The binder covers a patch of β-strands and adjoining loops, with a helix at one edge, on a MoaD/ThiS family protein from Thermomonas. This surface mixes exposed hydrophobic side chains with threonines and a few charged groups. The binder is a nanobody (VHH), numbered sequentially rather than by an antibody scheme. All structures and binding effects described here are computed, and none is measured.

Target sequence: MNITLQLFGRFRDFADAPELHLELPGVTTTAEFRAGFEAWARAHWPDAAIALLQASAIATDTTLLHPRTPLPADGRLALLPPVSGG

Starting nanobody: QVQLQESGGGLVQAGGSLRLSCAASGRIFSRNAMGWFRQAPGKEREFVAAVKWSDGSTYYADSVKGRFTISRDNAKNTVFLQMNSLKPEDTAVYYCAGTGANTLGPFEQMYDYWGKGTQVTVSS

Predicted complex (target, then binder):
Amino acid sequence: MNITLQLFGRFRDFADAPELHLELPGVTTTAEFRAGFEAWARAHWPDAAIALLQASAIATDTTLLHPRTPLPADGRLALLPPVSGG
Amino acid sequence: QVQLQESGGGLVQAGGSLRLSCAASGRIFSRNAMGWFRQAPGKEREFVAAVKWSDGSTYYADSVKGRFTISRDNAKNTVFLQMNSLKPEDTAVYYCAGTGANTLGPFEQMYDYWGKGTQVTVSS
């Protein structure tokens, strides 16, 4: 599945562009995406980014995605860091 | 750096109207959308409305649909929030926010730059 992952907050510090384009075969749910993306991130991002990822939400433009929710058909996701009180 | 300046806040009686403006200045970017958030005392900041610069498409929180209208003026780098039928529960500091991301979403993490806010007080 082809994924366009929008990056926000500190995640933009780990990438050259505000979006990642990923090819994750066999991924259909948000939980499967999170697992596949975490594996990718461990290979490409520092350990601090992994901790941030584990505290972050996966969403569409308008909706937080539950782990069992199927990914949107257009493959467009947002990675939302935690709101840090401000 | 982008700077956002809100104006048009004030005191108004319930049932009244106010129009907020947000002017964007400074070095801009990849602007895609602007929005309004609000924070009442003791509450979390909440999304109000957003508009895309390109086509004027909009997205509203359910609590303001039918009463508030967001619009933009591309030539002036300005967005507006027309607030009609105001209620005491609309009392809050209203923040303008902008994003270069391709989104109209309600999540504050999506917004890269923020104004300092303008107070809106609706008396009963």
């Amino acid at each position: 599945m082809n994924i366009t992952l929008q990056l926000f907050g500190r995640f933009r510090d780990f990438a050259d562009a505000p979006e990642l384009h990923l090819e994750l075969p066999g991924v259909t749910t948000t939980a499967e995406f999170r697992a596949g993306f975490e594996a990718w991130a461990r290979a490409h991002w520092p350990d601090a980014a992994i901790a941030l990822l584990q505290a972050s939400a996966i969403a569409t433009d308008t909706t937080l995605l539950h782990p069992r929710t199927p990914l949107p058909a257009d493959g467009r996701l947002a990675l939302l860091p935690p709101v840090s009180g401000g | 750096q982008v700077q956002l300046q809100e104006s048009g806040g004030g005191l108004v009686q319930a049932g009244g109207s106010l129009r907020l403006s947000c002017a964007a200045s400074g070095r801009i970017f990849s602007r895609n959308a602007m929005g309004w958030f609000r924070q009442a005392p003791g509450k979390e900041r909440e999304f109000v409305a957003a508009v895309k610069w390109s086509d004027g498409s909009t997205y509203y929180a359910d609590s303001v649909k039918g009463r508030f209208t967001i619009s933009r003026d591309n030539a002036k780098n300005t967005v507006f929030l027309q607030m009609n039928s105001l209620k005491p529960e609309d009392t809050a500091v209203y923040y303008c926010a902008g994003t270069g991301a391709n989104t109209l979403g309600p999540f504050e993490q999506m917004y890269d730059y923020w104004g300092k806010g303008t107070q809106v007080t609706v008396s009963s």

At the start, CDR3 supplies most of the interface. Its Phe107 lies against the target's Ala59, Thr62, Thr63, Leu64 and Leu80, Gln109 hydrogen-bonds to the backbone of target Pro81, and Met110 meets target Phe8, Asp61 and Leu80. Binder Asp112 forms a salt bridge with target Arg12, and Tyr59 in CDR2 rests on target Thr62. Each trial makes replacements in the reference, meaning the best design so far, and is compared with it.

Trial 1 combines Y59H, M110F and D112L, and predicted binding is reduced. Phe110 keeps the methionine's partners and adds target Ala78, but His59 lets go of target Thr62, and Leu112, having no charge, only grazes target Arg12. The binder's Pro106 and Phe107 also lose contact with target Thr62 and Ala59, respectively. These losses probably outweigh the extra hydrophobic contact.

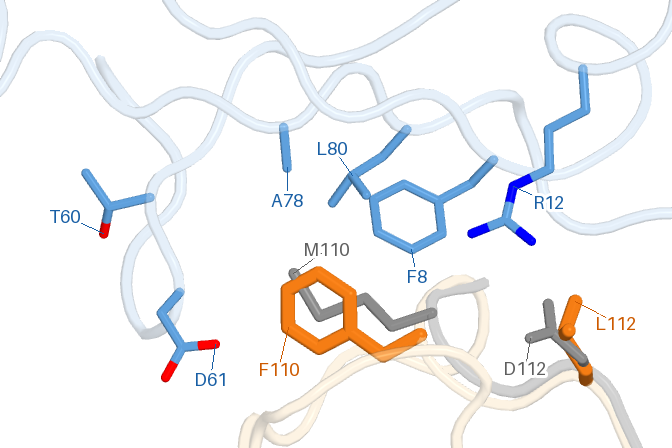
M110F and D112L near target Phe8, Arg12 and Leu80, with old side chains in gray, new ones in orange and target residues in blue. These views use one predicted model apiece and draw its polar contacts as dashes; the text counts only contacts that most of the models share.

In trial 2, once N102P, P106E and F107Y are introduced, the nanobody is predicted to be a much weaker binder, with no reliable bound structure. Proline restricts the CDR3 backbone, glutamate brings negative charge near target Asp61, and tyrosine adds a hydroxyl to a ring that lay against target leucines. Any of these could be responsible.

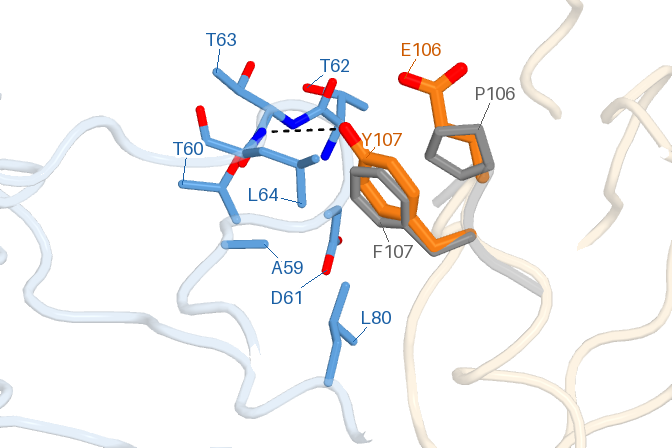
F107Y and P106E beside target Asp61, Thr62, Leu64 and Leu80.

In trial 3, the predicted outcome of Q109N and D112Y for engagement of the target is a large loss, and the binder's placement becomes uncertain. Asparagine keeps the amide of Gln109 but is a carbon shorter, so it may fall short of target Pro81. Tyrosine cannot reproduce the salt bridge to target Arg12.

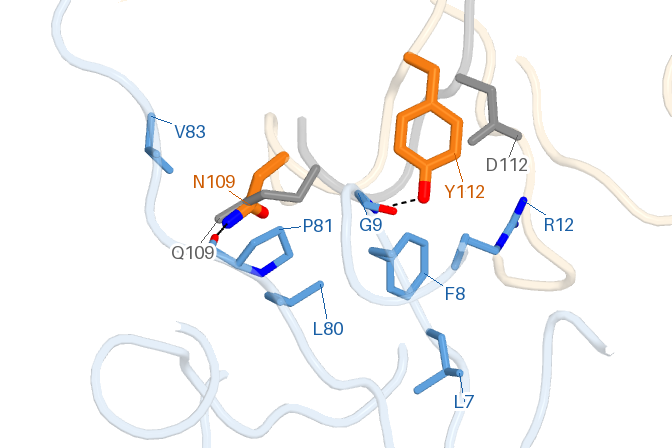
Q109N and D112Y with target Arg12, Leu80, Pro81 and Val83.

Trial 4 makes P106R alone, with essentially no difference to predicted complex formation. Arg106 touches target Thr62 as the proline did and gains a backbone-to-backbone hydrogen bond with target Asp61, plausibly because removing proline frees the main-chain NH. That bond brings no evident benefit here, and the starting design remains the reference.

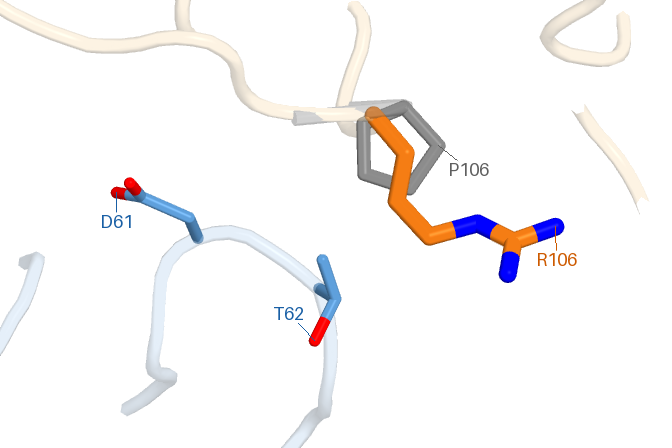
P106R next to target Asp61 and Thr62.

After T103R, P106V and D112E in trial 5, modelled binding improves. Binder Thr103 only brushed target Gln6 and Asp61, whereas Arg103 lies along Asp61 and forms a salt bridge with it, despite the like charge of target Arg76 nearby. Val106 makes the backbone bond to Asp61 and keeps target Thr62, while Glu112 preserves the pairing with target Arg12. The new salt bridge is a plausible source of the gain, though it is not tested separately. All three replacements enter the reference.

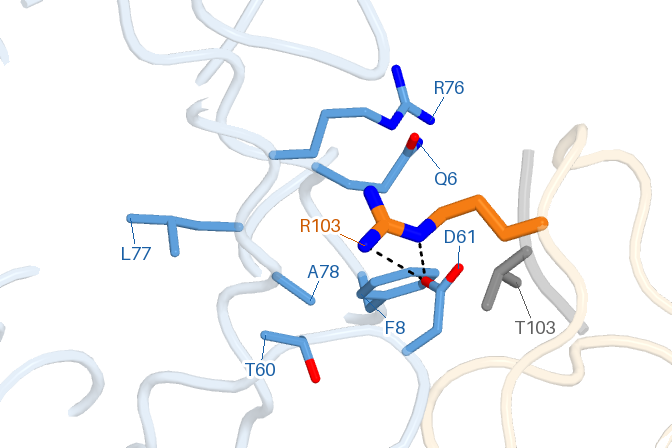
T103R among target Gln6, Asp61 and Arg76.

With R103K, L104I and M110S in trial 6, the design is expected to bind far more weakly, and no dependable complex emerges. Lysine keeps the charge of Arg103 with less reach, and binder Leu104 had only a marginal contact to lose. Serine is too small and polar to cover target Phe8 and Leu80 as Met110 does, which makes it a likely contributor.

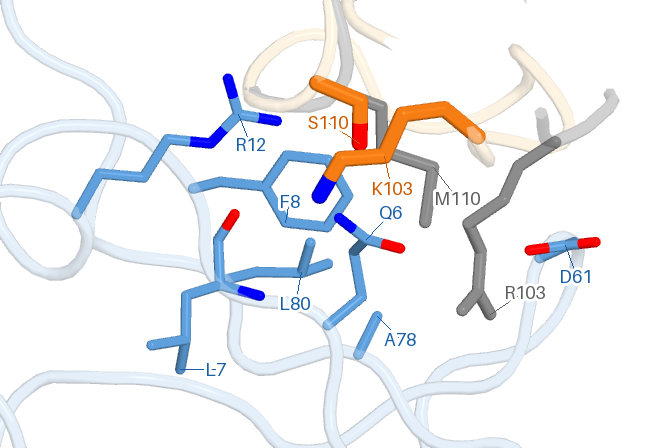
R103K and M110S laid onto the earlier design's pose, near target Phe8, Asp61 and Leu80.

Trial 7 pairs F107Y with Q109E, for a large predicted loss of engagement and no trustworthy binding mode. Both replacements nearly preserve shape while changing chemistry. The tyrosine hydroxyl may be hard to accommodate beside target Leu64 and Leu80, and glutamate lacks the amide NH₂ that Gln109 presumably donates to the carbonyl of target Pro81.

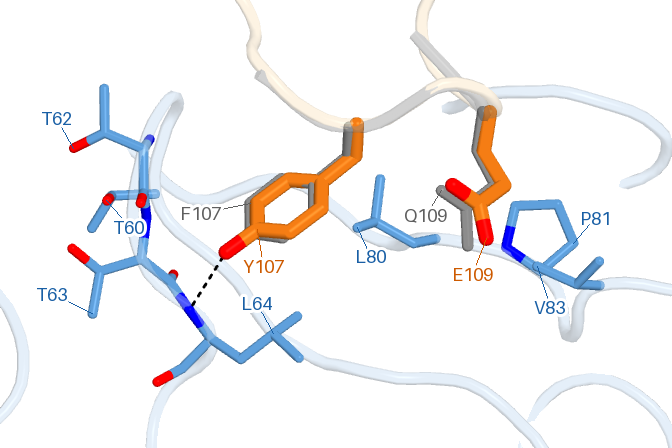
F107Y and Q109E with target Leu64, Leu80, Pro81 and Val83.

Trial 8 brings G105A, F107D and Q109E, and computed complex formation suffers heavily, leaving the arrangement unresolved. Aspartate removes the aromatic ring and puts a negative charge near both the target's leucines and its Asp61. Glutamate again takes away the donor at 109, and alanine may limit the loop's flexibility at 105.

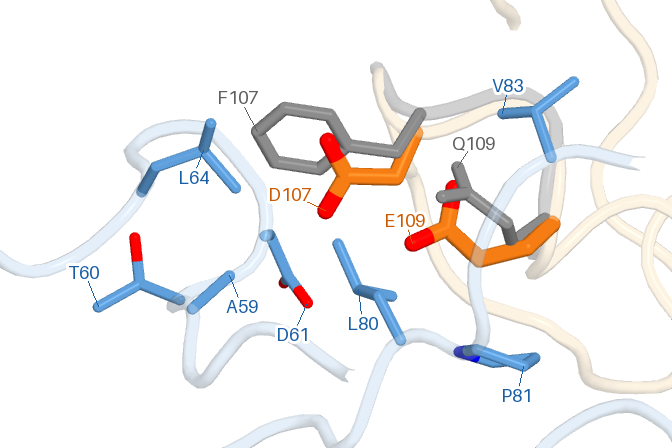
F107D and Q109E laid onto the earlier design's pose, near target Asp61, Leu64, Leu80 and Pro81.

Following F107L and Q109F in trial 9, predicted binding is sharply reduced, and the nanobody has no well-defined position. Leucine lacks the broad flat face of Phe107, and phenylalanine at 109 cannot hydrogen-bond to target Pro81 through its side chain. Hydrophobicity alone appears insufficient for this pair of positions.

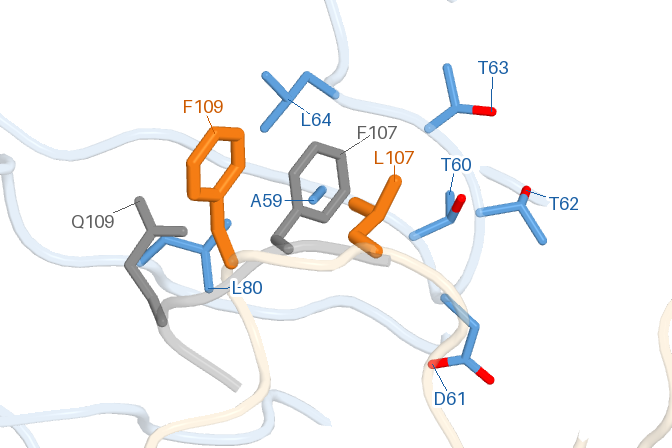
F107L and Q109F in a view of target Ala59, Thr62, Leu64 and Leu80.

Once Y59W, V106E and E112A are introduced in trial 10, the model predicts a much weaker binder and cannot place it with confidence. Alanine gives up the salt bridge to target Arg12, Glu106 may be repelled by target Asp61, and tryptophan needs more room beside target Thr62. Their separate effects are unknown.

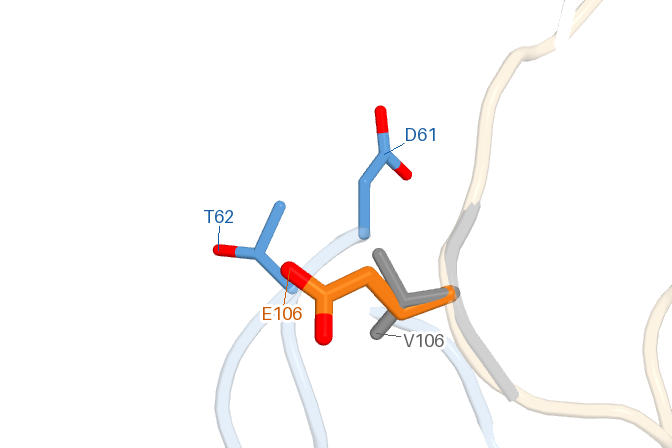
V106E beside target Asp61 and Thr62.

In trial 11, V106Y alone produces a loss in predicted engagement. Tyr106 retains the backbone bond to target Asp61 and the contact with target Thr62, and binder Arg103 gains a hydrogen bond to the backbone of target Leu77. However, binder Tyr59 loses Thr62. Since a long, flexible arginine was tolerated at 106, the rigid ring may be what disturbs this shared contact.

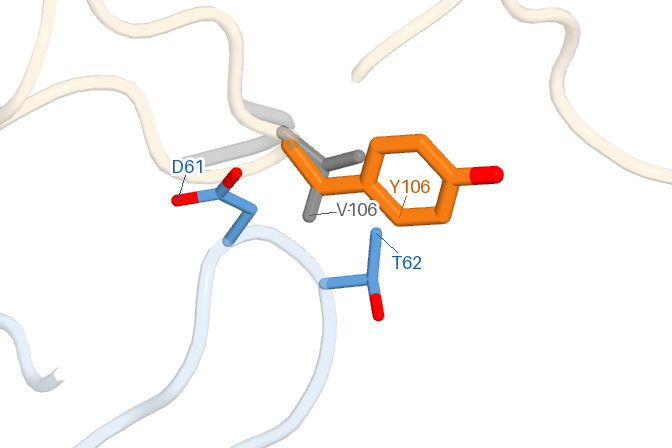
V106Y with target Asp61 and Thr62.

For G105L with M110A in trial 12, the predicted consequence is a steep loss in complex formation, with no credible docking. Alanine removes most of the side chain that covered target Phe8 and Leu80. Binder Gly105 hardly contacts target Asp61, but leucine there could crowd the loop or disfavor its backbone shape.

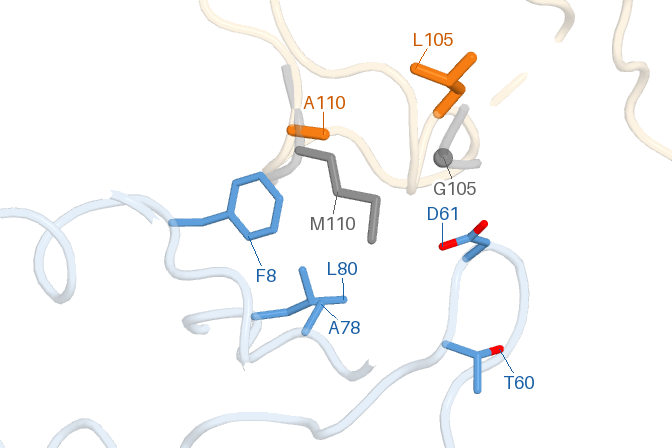
M110A and G105L near target Phe8, Asp61 and Leu80.

After G105L, V106I and F107Y in trial 13, expected binding drops greatly, and the bound orientation is again uncertain. Isoleucine is only a methylene larger than the valine beside target Thr62. Leu105 and Tyr107 have both appeared in other heavy losses and seem likelier causes, although neither is tried alone.

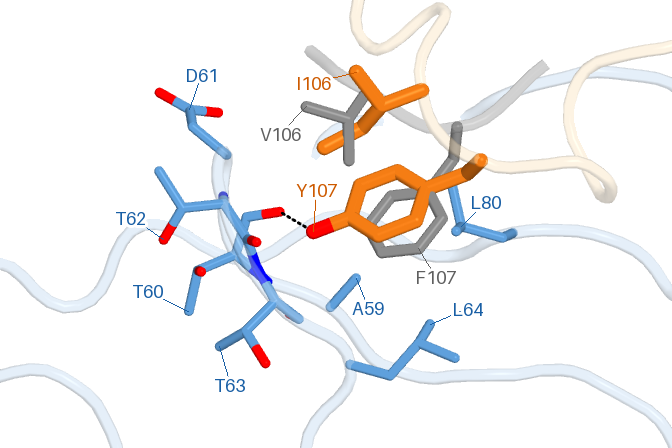
F107Y and V106I alongside target Thr62, Thr63, Leu64 and Leu80.

With R103W and V106N in trial 14, the nanobody becomes a far weaker binder by prediction. Trp103 spreads across target Gln6, Phe8, Thr60, Asp61, Leu77 and Ala78 but gives up the salt bridge, while Asn106 keeps the valine's contacts. Covering Asp61 without a compensating charge may be costly, though the contacts do not fully explain so large a drop.

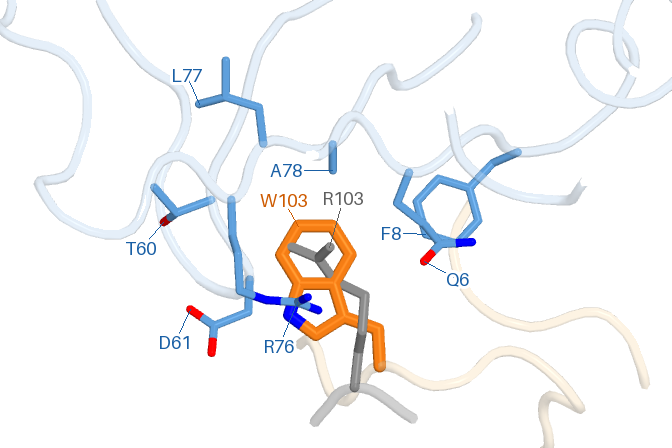
R103W among target Gln6, Phe8, Asp61 and Ala78.

In trial 15, the outcome of T99R is an improvement in predicted engagement. Thr99, near the start of CDR3, had no persistent contact with the target. The longer arginine reaches target Gln6 and hydrogen-bonds to it, and binder Arg103 now also lies against target Arg76. The gain belongs to this one replacement, probably through its added reach, and Arg99 joins the reference.

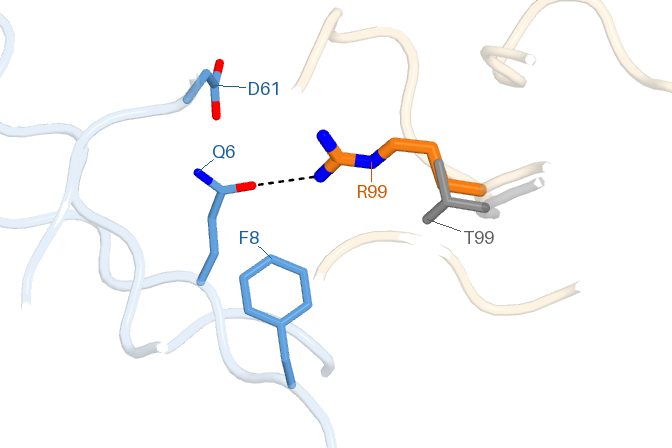
T99R with target Gln6, Phe8 and Asp61.

Trial 16 applies R99L, G105V and E112D, and modelled complex formation falls steeply, with no settled geometry. Leucine cannot keep the hydrogen bond to target Gln6. Aspartate at 112 already paired with target Arg12 in the starting design, so it is a less likely cause than that lost bond or a branched valine replacing the flexible Gly105.

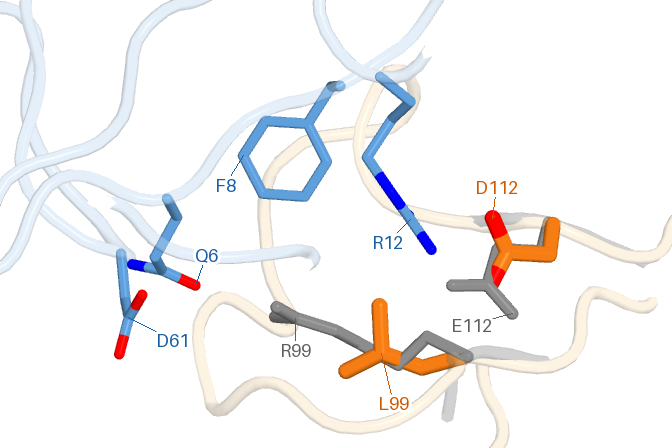
E112D and R99L laid onto the earlier design's pose, near target Gln6 and Arg12.

After R99L, V106R and Q109E in trial 17, predicted binding is greatly reduced. Leu99 loses target Gln6, and Glu109 keeps only target Val83, giving up Leu80 and the hydrogen bond to Pro81. Arg106 preserves the valine's contacts. Binder Arg103 trades its contact with target Arg76 for a bond to the backbone of target Leu77, and binder Glu108 leaves Val83. The lost bonds at 99 and 109 offer the simplest explanation.

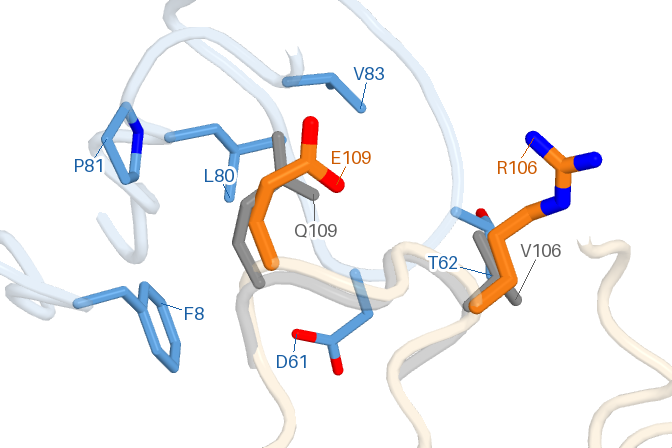
Q109E and V106R with target Asp61, Thr62, Pro81 and Val83.

Once Y59R and E108V are introduced in trial 18, the design is predicted to be a tighter binder. Arg59 rests on target Thr62 as the tyrosine did, and Val108 keeps the glutamate's contact with target Val83. Valine may suit that nonpolar neighbor better, but the unchanged contacts do not explain the gain or assign it to either replacement. Both are carried forward.

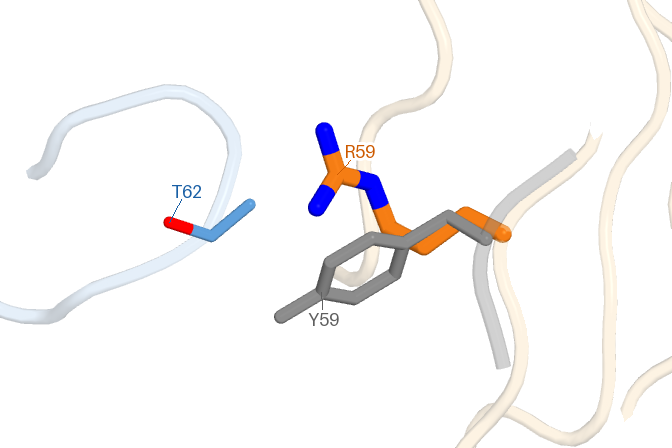
Y59R beside target Thr62.

This design is the best overall. It differs from the start by Y59R, T99R, T103R, P106V, E108V and D112E, has a confidently modelled interface, and is predicted to bind far better.

Final nanobody: QVQLQESGGGLVQAGGSLRLSCAASGRIFSRNAMGWFRQAPGKEREFVAAVKWSDGSTRYADSVKGRFTISRDNAKNTVFLQMNSLKPEDTAVYYCAGRGANRLGVFVQMYEYWGKGTQVTVSS

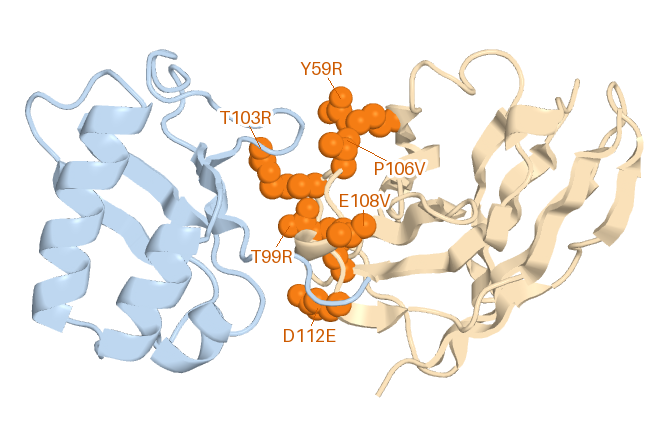
The whole final complex, with the target in pale blue, the binder in pale orange and side chains that differ from the start as orange spheres.

Against this target, the predictions favor keeping the binder's CDR3 core: Phe107 over the target's Thr62 to Leu64 stretch and Leu80, Gln109 bonded to the Pro81 backbone, and Met110 across Phe8 and Leu80. Every trial that alters this core does worse, although always with other replacements present.

Around the core, they favor long polar side chains with specific partners: arginine at binder position 99 for target Gln6, arginine at 103 for target Asp61, and an acid at 112 for target Arg12. Valine at 106 and arginine at 59 fit beside target Thr62, and valine at 108 fits beside target Val83. Of these choices, only Arg99 shows a predicted gain in isolation.

The predictions argue directly against tyrosine at binder position 106. With less certainty, because the replacements came in groups, they also discourage glutamate at 106, any enlargement of Gly105, a hydroxyl or charge at 107, a shortened or missing amide at 109, a small residue at 110 and a neutral one at 112. Broader hydrophobic contact at the expense of a salt bridge or hydrogen bond is not favored on this surface.